# Side-chain swaps in a minibinder against HlyU

The target was the transcriptional activator HlyU from Oxalobacteraceae, or possibly one domain of it. Its site combined strands, one face of a helix, several loops and the C-terminal tail.

Target sequence: MPIKYVDFYEVNYTAERLRGCKLWGAYVAIYAPSPNPMHRVNLVKKRRVSADHQFTTEADAMAEAGEAAVKLVERRQRRYVFHP

Starting 93-residue minibinder: MSLSPAEADRLKRLLMRIIRRMRRQGEHDLARRLENDAKLFMAIQISLNGEEAAAAGLEGPELSAADLAELRRDAELTMGKIMETIREFLRRQ

Predicted starting complex, target first:
């Protein structure tokens, strides 16, 4: 499962084939910031994102999953943004 | 350790003042360390609060008591690092 780090959050994202068809869904999981990278609390358990859309390719679903994950984390940060 | 939104905002402003003072005095390594740890501490507070995630539609399963305790410990450890960096800065004055 591909991993991306956004402002200390670990974001896992993937594409999975939808049941009963040859289309793909986009999925995301988010883990809490931690001073210990070996162990992180799961804040958002793996779930489907952009569920109103079924993707014809794995690559398109994967791209959407990555993009949606970044947007979700960016919303969480608004209150405590540091401006160096 | 869990802060209210008002407490977190006050702490953020205080830490930013200290970071700027460190930079003005040429303590760039300490300033970088403090900024990184402060950002991490604030992100942990967001995770503990839960309300902003719910409002943004990021609801996952409710965190267990063990998960919350782990986040509070992580916040305490990170605050410890923040305080040590500040103490080191003050010793150099």
């Amino acid at each position: 499962m591909p991993i991306k780090y956004v402002d200390f959050y670990e974001v896992n994202y993937t594409a999975e084939r939808l049941r009963g068809c040859k289309l793909w869904g986009a999925y995301v999981a988010i883990y809490a910031p931690s001073p210990n990278p070996m162990h992180r609390v799961n804040l958002v358990k793996k779930r489907r994102v952009s569920a109103d859309h079924q993707f014809t390719t794995e690559a398109d679903a994967m791209a959407e999953a990555g993009e949606a994950a970044v947007k979700l984390v960016e919303r969480r940060q608004r209150r405590y943004v540091f401006h160096p | 350790m869990s802060l209210s939104p008002a407490e977190a905002d006050r702490l953020k402003r205080l830490l930013m003042r200290i970071i700027r003072r460190m930079r003005r005095q040429g303590e760039h390594d300490l300033a970088r360390r403090l900024e990184n740890d402060a950002k991490l501490f604030m992100a942990i507070q967001i995770s503990l609060n839960g309300e902003e995630a719910a409002a943004a539609g990021l609801e996952g399963p409710e965190l267990s008591a063990a998960d919350l305790a782990e986040l509070r410990r992580d916040a305490e450890l990170t605050m410890g690092k923040i305080m040590e960096t500040i103490r080191e800065f003050l010793r150099r004055q």

Each mutant was compared with the parent, meaning the best design up to that point. Every structure and binding outcome was computed, and nothing was measured.

## E59Q

Swapping this binder loop glutamate for glutamine left predicted binding essentially unchanged, and the parent stayed. The backbone hydrogen bond from this position to target R47 disappeared, while binder D74 gained a hydrogen bond to target H39, perhaps compensating.

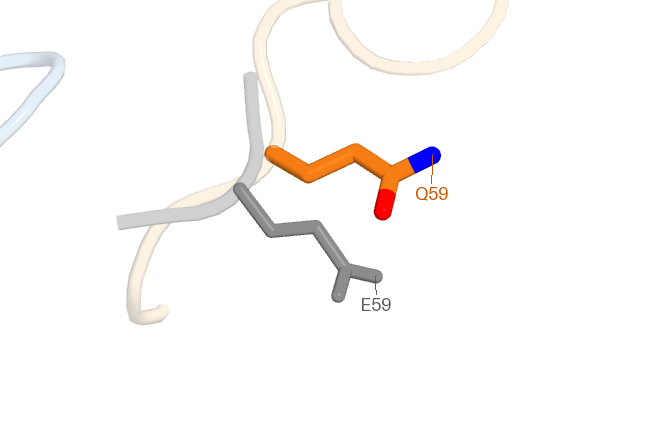
E59Q, with the old side chain gray and the new one orange; target residues, blue in close-ups, are too distant to appear here. Throughout, dashed lines are the polar contacts of just the one model drawn; the text goes by what most predictions agree on, which may be fewer bonds.

## A43I

Isoleucine at this position in binder helix 2 reduced predicted binding. The alanine had rested against target P33, whereas the mutant could not be placed reliably. A bulkier, branched side chain may not have fitted.

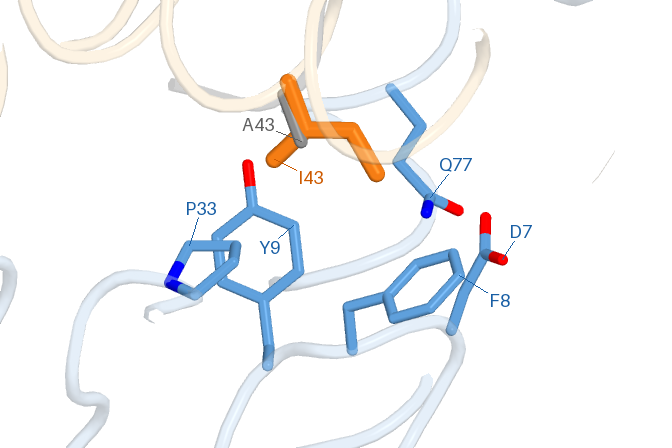
A43I with target D7, F8, Y9, P33 and Q77.

## E70S

This swap in binder helix 4 was predicted to be tolerated, but was not kept. The glutamate had touched target H39 and V41. The mutant's placement was uncertain, so contacts could not explain the result.

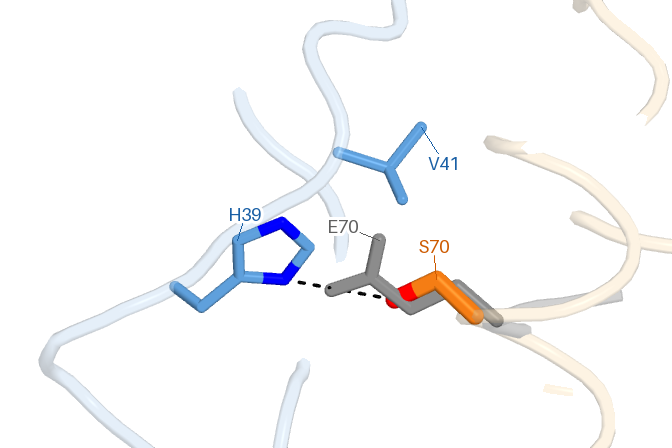
E70S with target H39 and V41.

## I46L and D74H

With these swaps in binder helices 2 and 4, the modelled interaction stayed about as strong, and neither was retained. Leucine preserved packing against target R76 and Y80 and added Q77. Histidine traded a hydrogen bond to target S34 for one to the P33 backbone. Binder L40 and A43 lost contacts with that loop, possibly cancelling any gain.

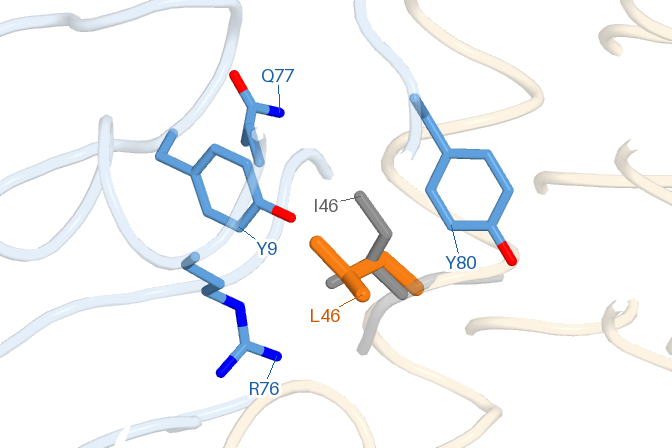
I46L with target Y9, R76, Q77 and Y80.

## A8F and K12V

Predicted binding held steady after this pair of swaps in binder helix 1, so the parent remained. Phenylalanine still met target Y80, and valine still met target F82, but the lysine's hydrogen bond to the target V81 backbone was gone. New contacts from binder I19 and R20 to the target's tail may have made up for it.

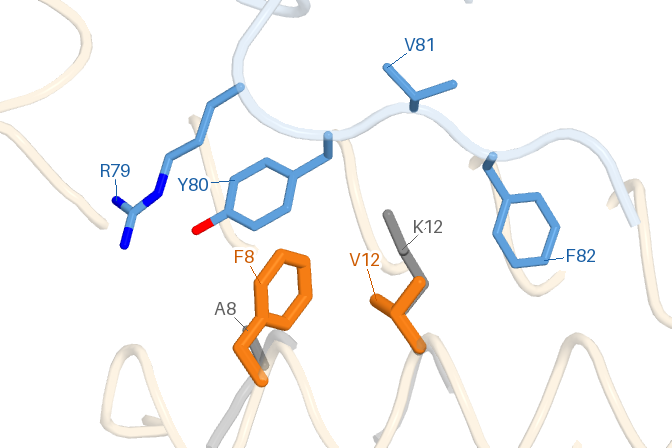
A8F and K12V with target R79, Y80, V81 and F82.

## G60A

Alanine in this binder loop was predicted to be tolerated and was not carried forward. Neither residue touched the target consistently. Elsewhere, gains accompanied losses: binder E51 formed a salt bridge with target R79, while binder L58 left target L72.

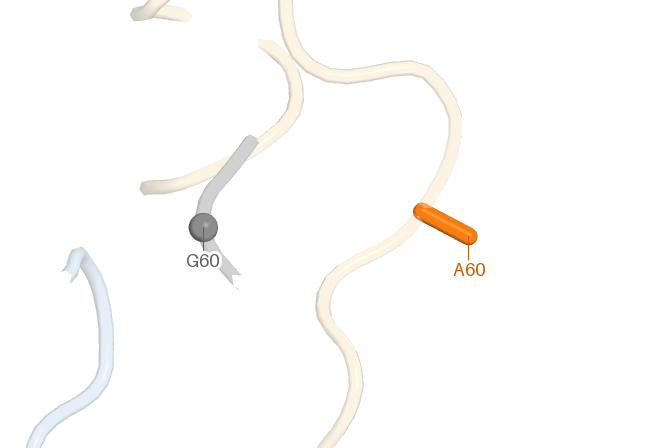
G60A, with the old binder overlaid on the new pose and no target residue near enough to draw.

## R23I

Replacing this arginine in binder helix 1 made little difference to predicted binding, and the parent stood. The arginine had no stable target contact to lose, although the mutant's pose was too uncertain to interpret.

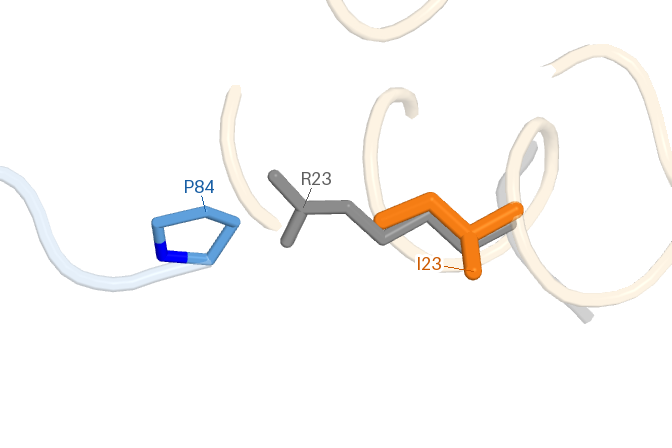
R23I with target P84.

## K81H

Histidine at this position in binder helix 4 greatly improved predicted binding, and the mutant became the parent. The lysine had made no lasting contact, whereas the histidine lay against target P35, as aromatic rings often do with proline.

The binder also shifted. Its K39 formed a salt bridge with target D7, while its L40 and A43 left target P33 for target V41 and L43, respectively. The benefit may have come from this reseating as much as from the ring contact.

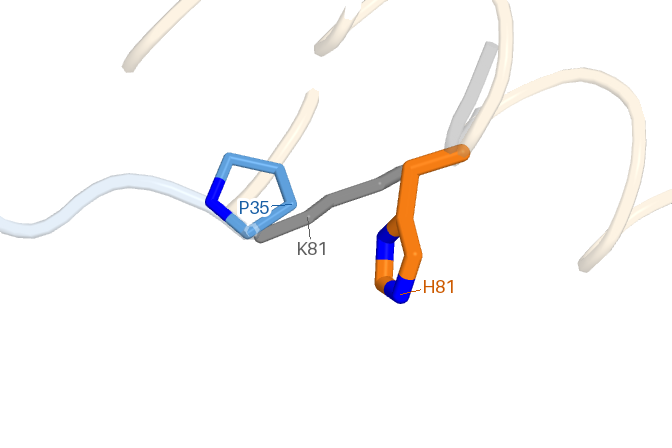
K81H with target P35, the old binder overlaid on the new pose.

## P61A

The modelled interaction got weaker when this binder loop proline became alanine. Both residues only grazed target R47, and the contacts did not explain the decline. Proline restricts the backbone, so it may have helped hold the loop in shape.

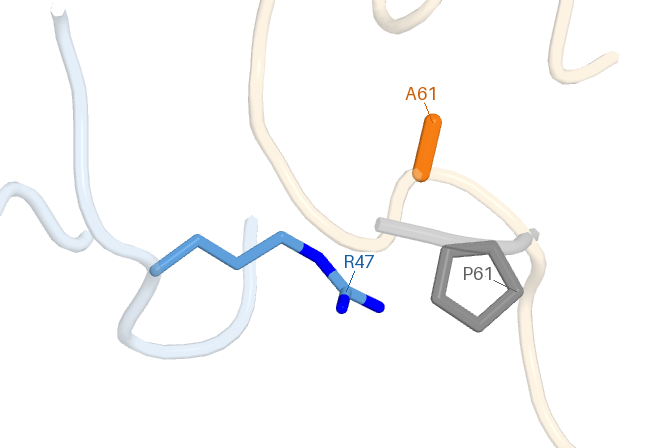
P61A with target R47, the old binder overlaid on the new pose.

## G60D and D67L

Together, these swaps in the binder's loop and helix 4 were predicted to be severely damaging. In the parent, the glycine backbone had hydrogen-bonded to target R47, and the aspartate had formed a salt bridge with target K45. The mutant had no dependable pose, and either swap could have been responsible.

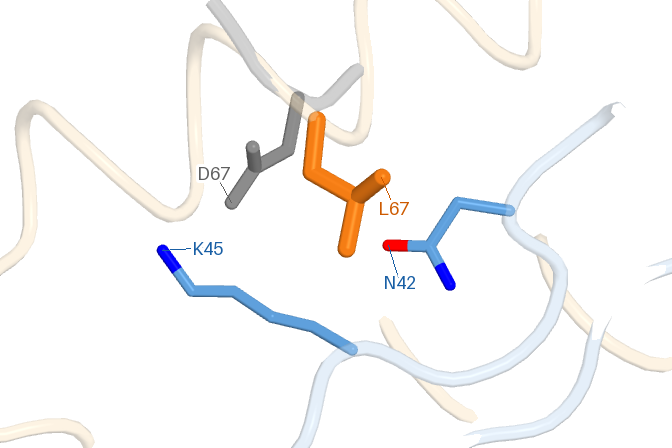
D67L with target N42 and K45.

## K12Y

Tyrosine at this site in binder helix 1 sharply reduced predicted binding. The lysine had lain against target Y80 and F82 while hydrogen-bonding to the V81 backbone. A rigid ring may have been unable to do both, though the mutant's position was unreliable.

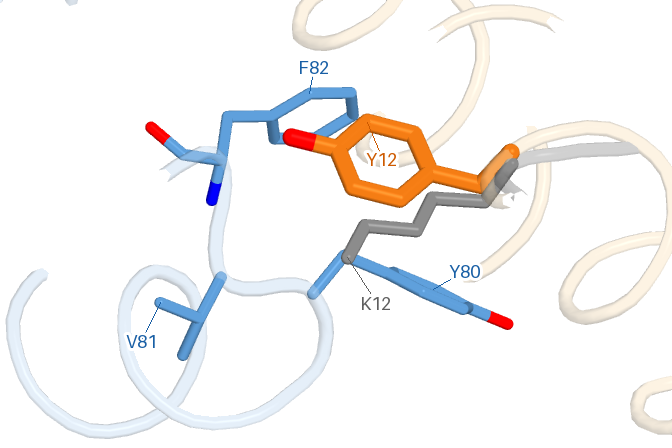
K12Y overlaid on the parent's pose, with target Y80, V81 and F82.

## D67K

The modelled interface deteriorated badly with this charge reversal in binder helix 4. The salt bridge to target K45 vanished, and the new lysine merely brushed target V41. Since the mutant containing D67L had also fared poorly, a negative charge facing target K45 probably mattered.

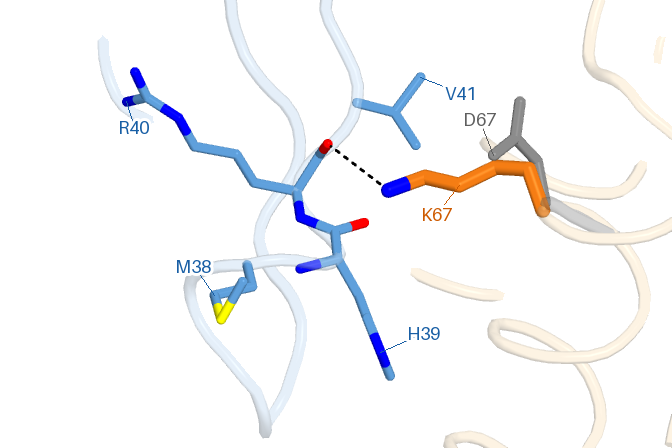
D67K with target M38, H39, R40 and V41, the old binder overlaid on the new pose.

## E35R

This charge reversal in binder helix 2 was predicted to be advantageous, and it joined K81H in the parent. The glutamate had scarcely reached target F82, but arginine packed against it and hydrogen-bonded to its backbone. Arginine's length and ability to donate hydrogen bonds likely suited the tail's carbonyl groups. Binder R23 also gained a bond to the target H83 backbone, and binder E51 paired with target R79.

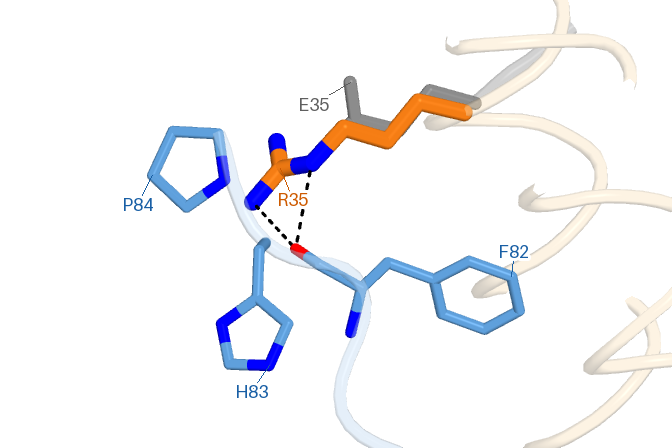
E35R with target F82, H83 and P84.

## K12M and K39L

Predicted binding fell steeply when these lysines in binder helices 1 and 2 became hydrophobic residues. Both replacements still touched the target's aromatic rings, but methionine lost the hydrogen bond to target V81, and leucine lost the salt bridge to target D7. Binder R23 and R35 also lost bonds to the tail. Packing alone seemed insufficient, although the two swaps' effects could not be separated.

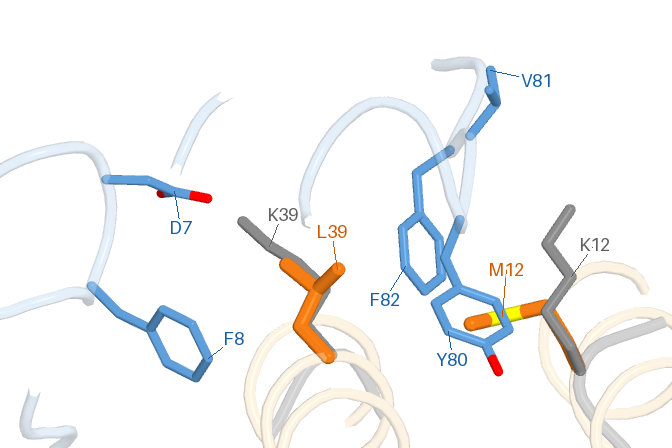
K12M and K39L with target D7, F8, Y80, V81 and F82.

## A43R

Arginine at this position in binder helix 2 made the modelled interaction much weaker. The alanine had nestled against target Y9 and L43, its backbone bonded to target R76. Arginine reached target D7 to form a salt bridge, but the binder moved, breaking the links from its D9 and K12 to target R79 and V81. As with A43I, size was a plausible cause.

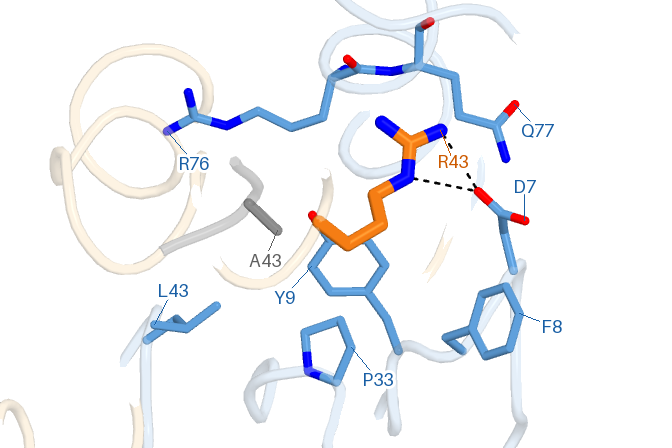
A43R with target D7, Y9, P33, L43, R76 and Q77.

## I44A and E52K

These swaps in binder helices 2 and 3 were predicted to be highly damaging. The isoleucine had touched target V41, while the glutamate had met target L72 and formed a salt bridge with R76. Neither replacement held a steady contact, and the pose changed. Lost packing, charge repulsion or both may have contributed.

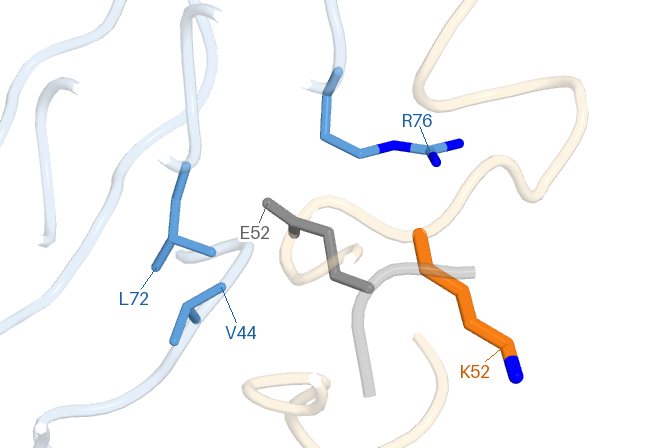
E52K with target V44, L72 and R76.

## E52L

With leucine at this site in binder helix 3, the modelled interface deteriorated markedly. Leucine packed widely, against target Y9, I30, L43, L72 and R76, but the salt bridge to R76 was lost and the binder shifted. Extra hydrophobic contact apparently could not replace the charge pair.

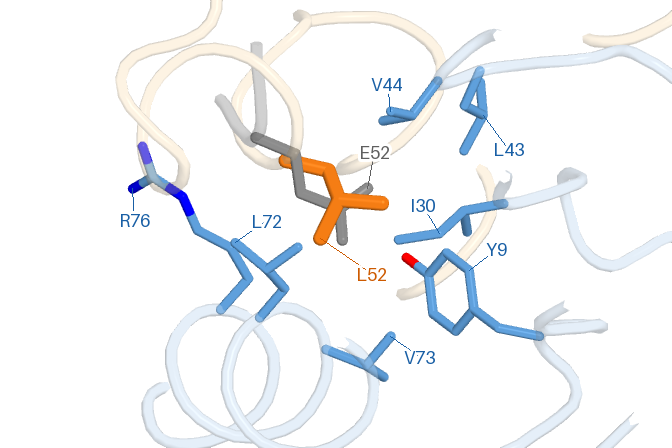
E52L with target Y9, I30, L43, L72 and R76, the old binder overlaid on the new pose.

## K12R

Arginine at this position in binder helix 1 left predicted binding about the same and was not adopted. Like lysine, it lay against target Y80 and F82 and bonded to the V81 backbone, which probably explained the tolerance.

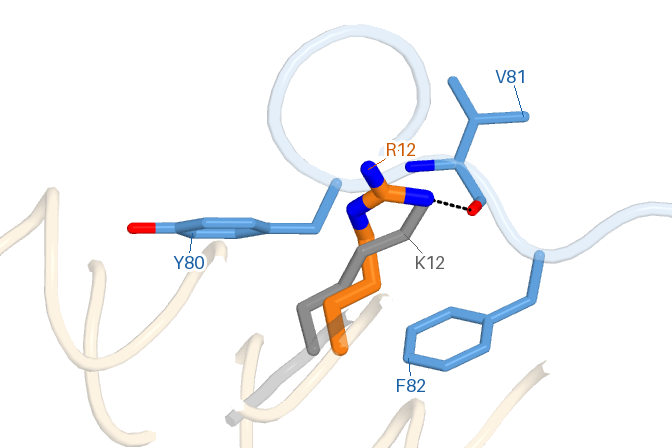
K12R with target Y80, V81 and F82.

## E52D and L63N

The modelled interaction got stronger with these swaps in binder helix 3 and the following loop, and both were kept. The shorter aspartate preserved the contact with target L72 and the salt bridge to R76. Asparagine lightly touched target K45, where leucine had had no regular partner. Binder D74 gained packing against target H39, while binder R23 lost some contact with the tail. These small changes did not clearly explain the gain, and neither swap was tested alone.

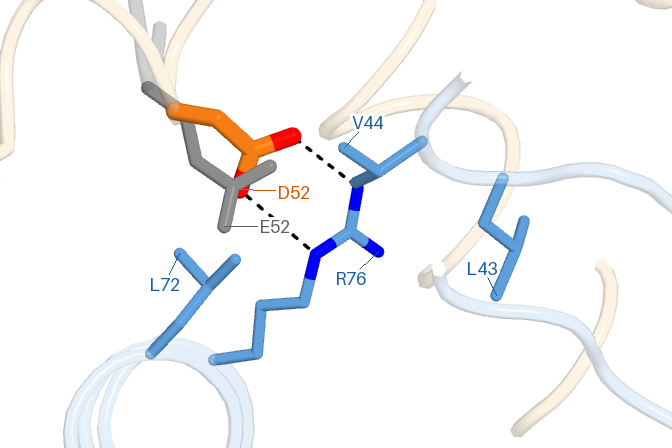
E52D with target L43, V44, L72 and R76.

## The resulting design

The best design carried E35R, E52D, L63N and K81H. Its predicted binding was greatly improved over the start, and its interface was modelled with confidence.

Final sequence: MSLSPAEADRLKRLLMRIIRRMRRQGEHDLARRLRNDAKLFMAIQISLNGEDAAAAGLEGPENSAADLAELRRDAELTMGHIMETIREFLRRQ

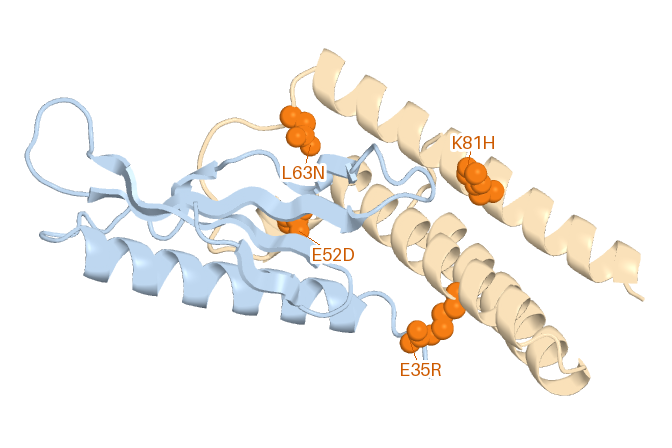
The final complex, with the target pale blue, the binder pale orange and the side chains that differ from the start as orange spheres.

## What this target wants from a binder

Along the target's tail, the predictions favored packing combined with backbone hydrogen bonds. Binder M16, A38, M42 and I46 covered target Y80 or F82, while long donors, lysine or arginine at binder position 12 and arginine at 35, reached the backbone. Valine at 12 was tolerated alongside A8F in the starting design, so that bond was not always essential.

The models also favored complementary charges: an acidic residue at binder position 52 facing target R76, aspartate at 67 facing target K45, and lysine at 39 facing target D7. Binder D9 and E51 paired with target R79. For shape, the preferred binder residues were histidine at 81 against target P35, a small alanine at 43 and proline at 61.

The predictions argued against bulk at binder position 43, tyrosine at 12, and exchanging salt bridges for hydrophobic side chains or reversed charges, even where new contacts formed.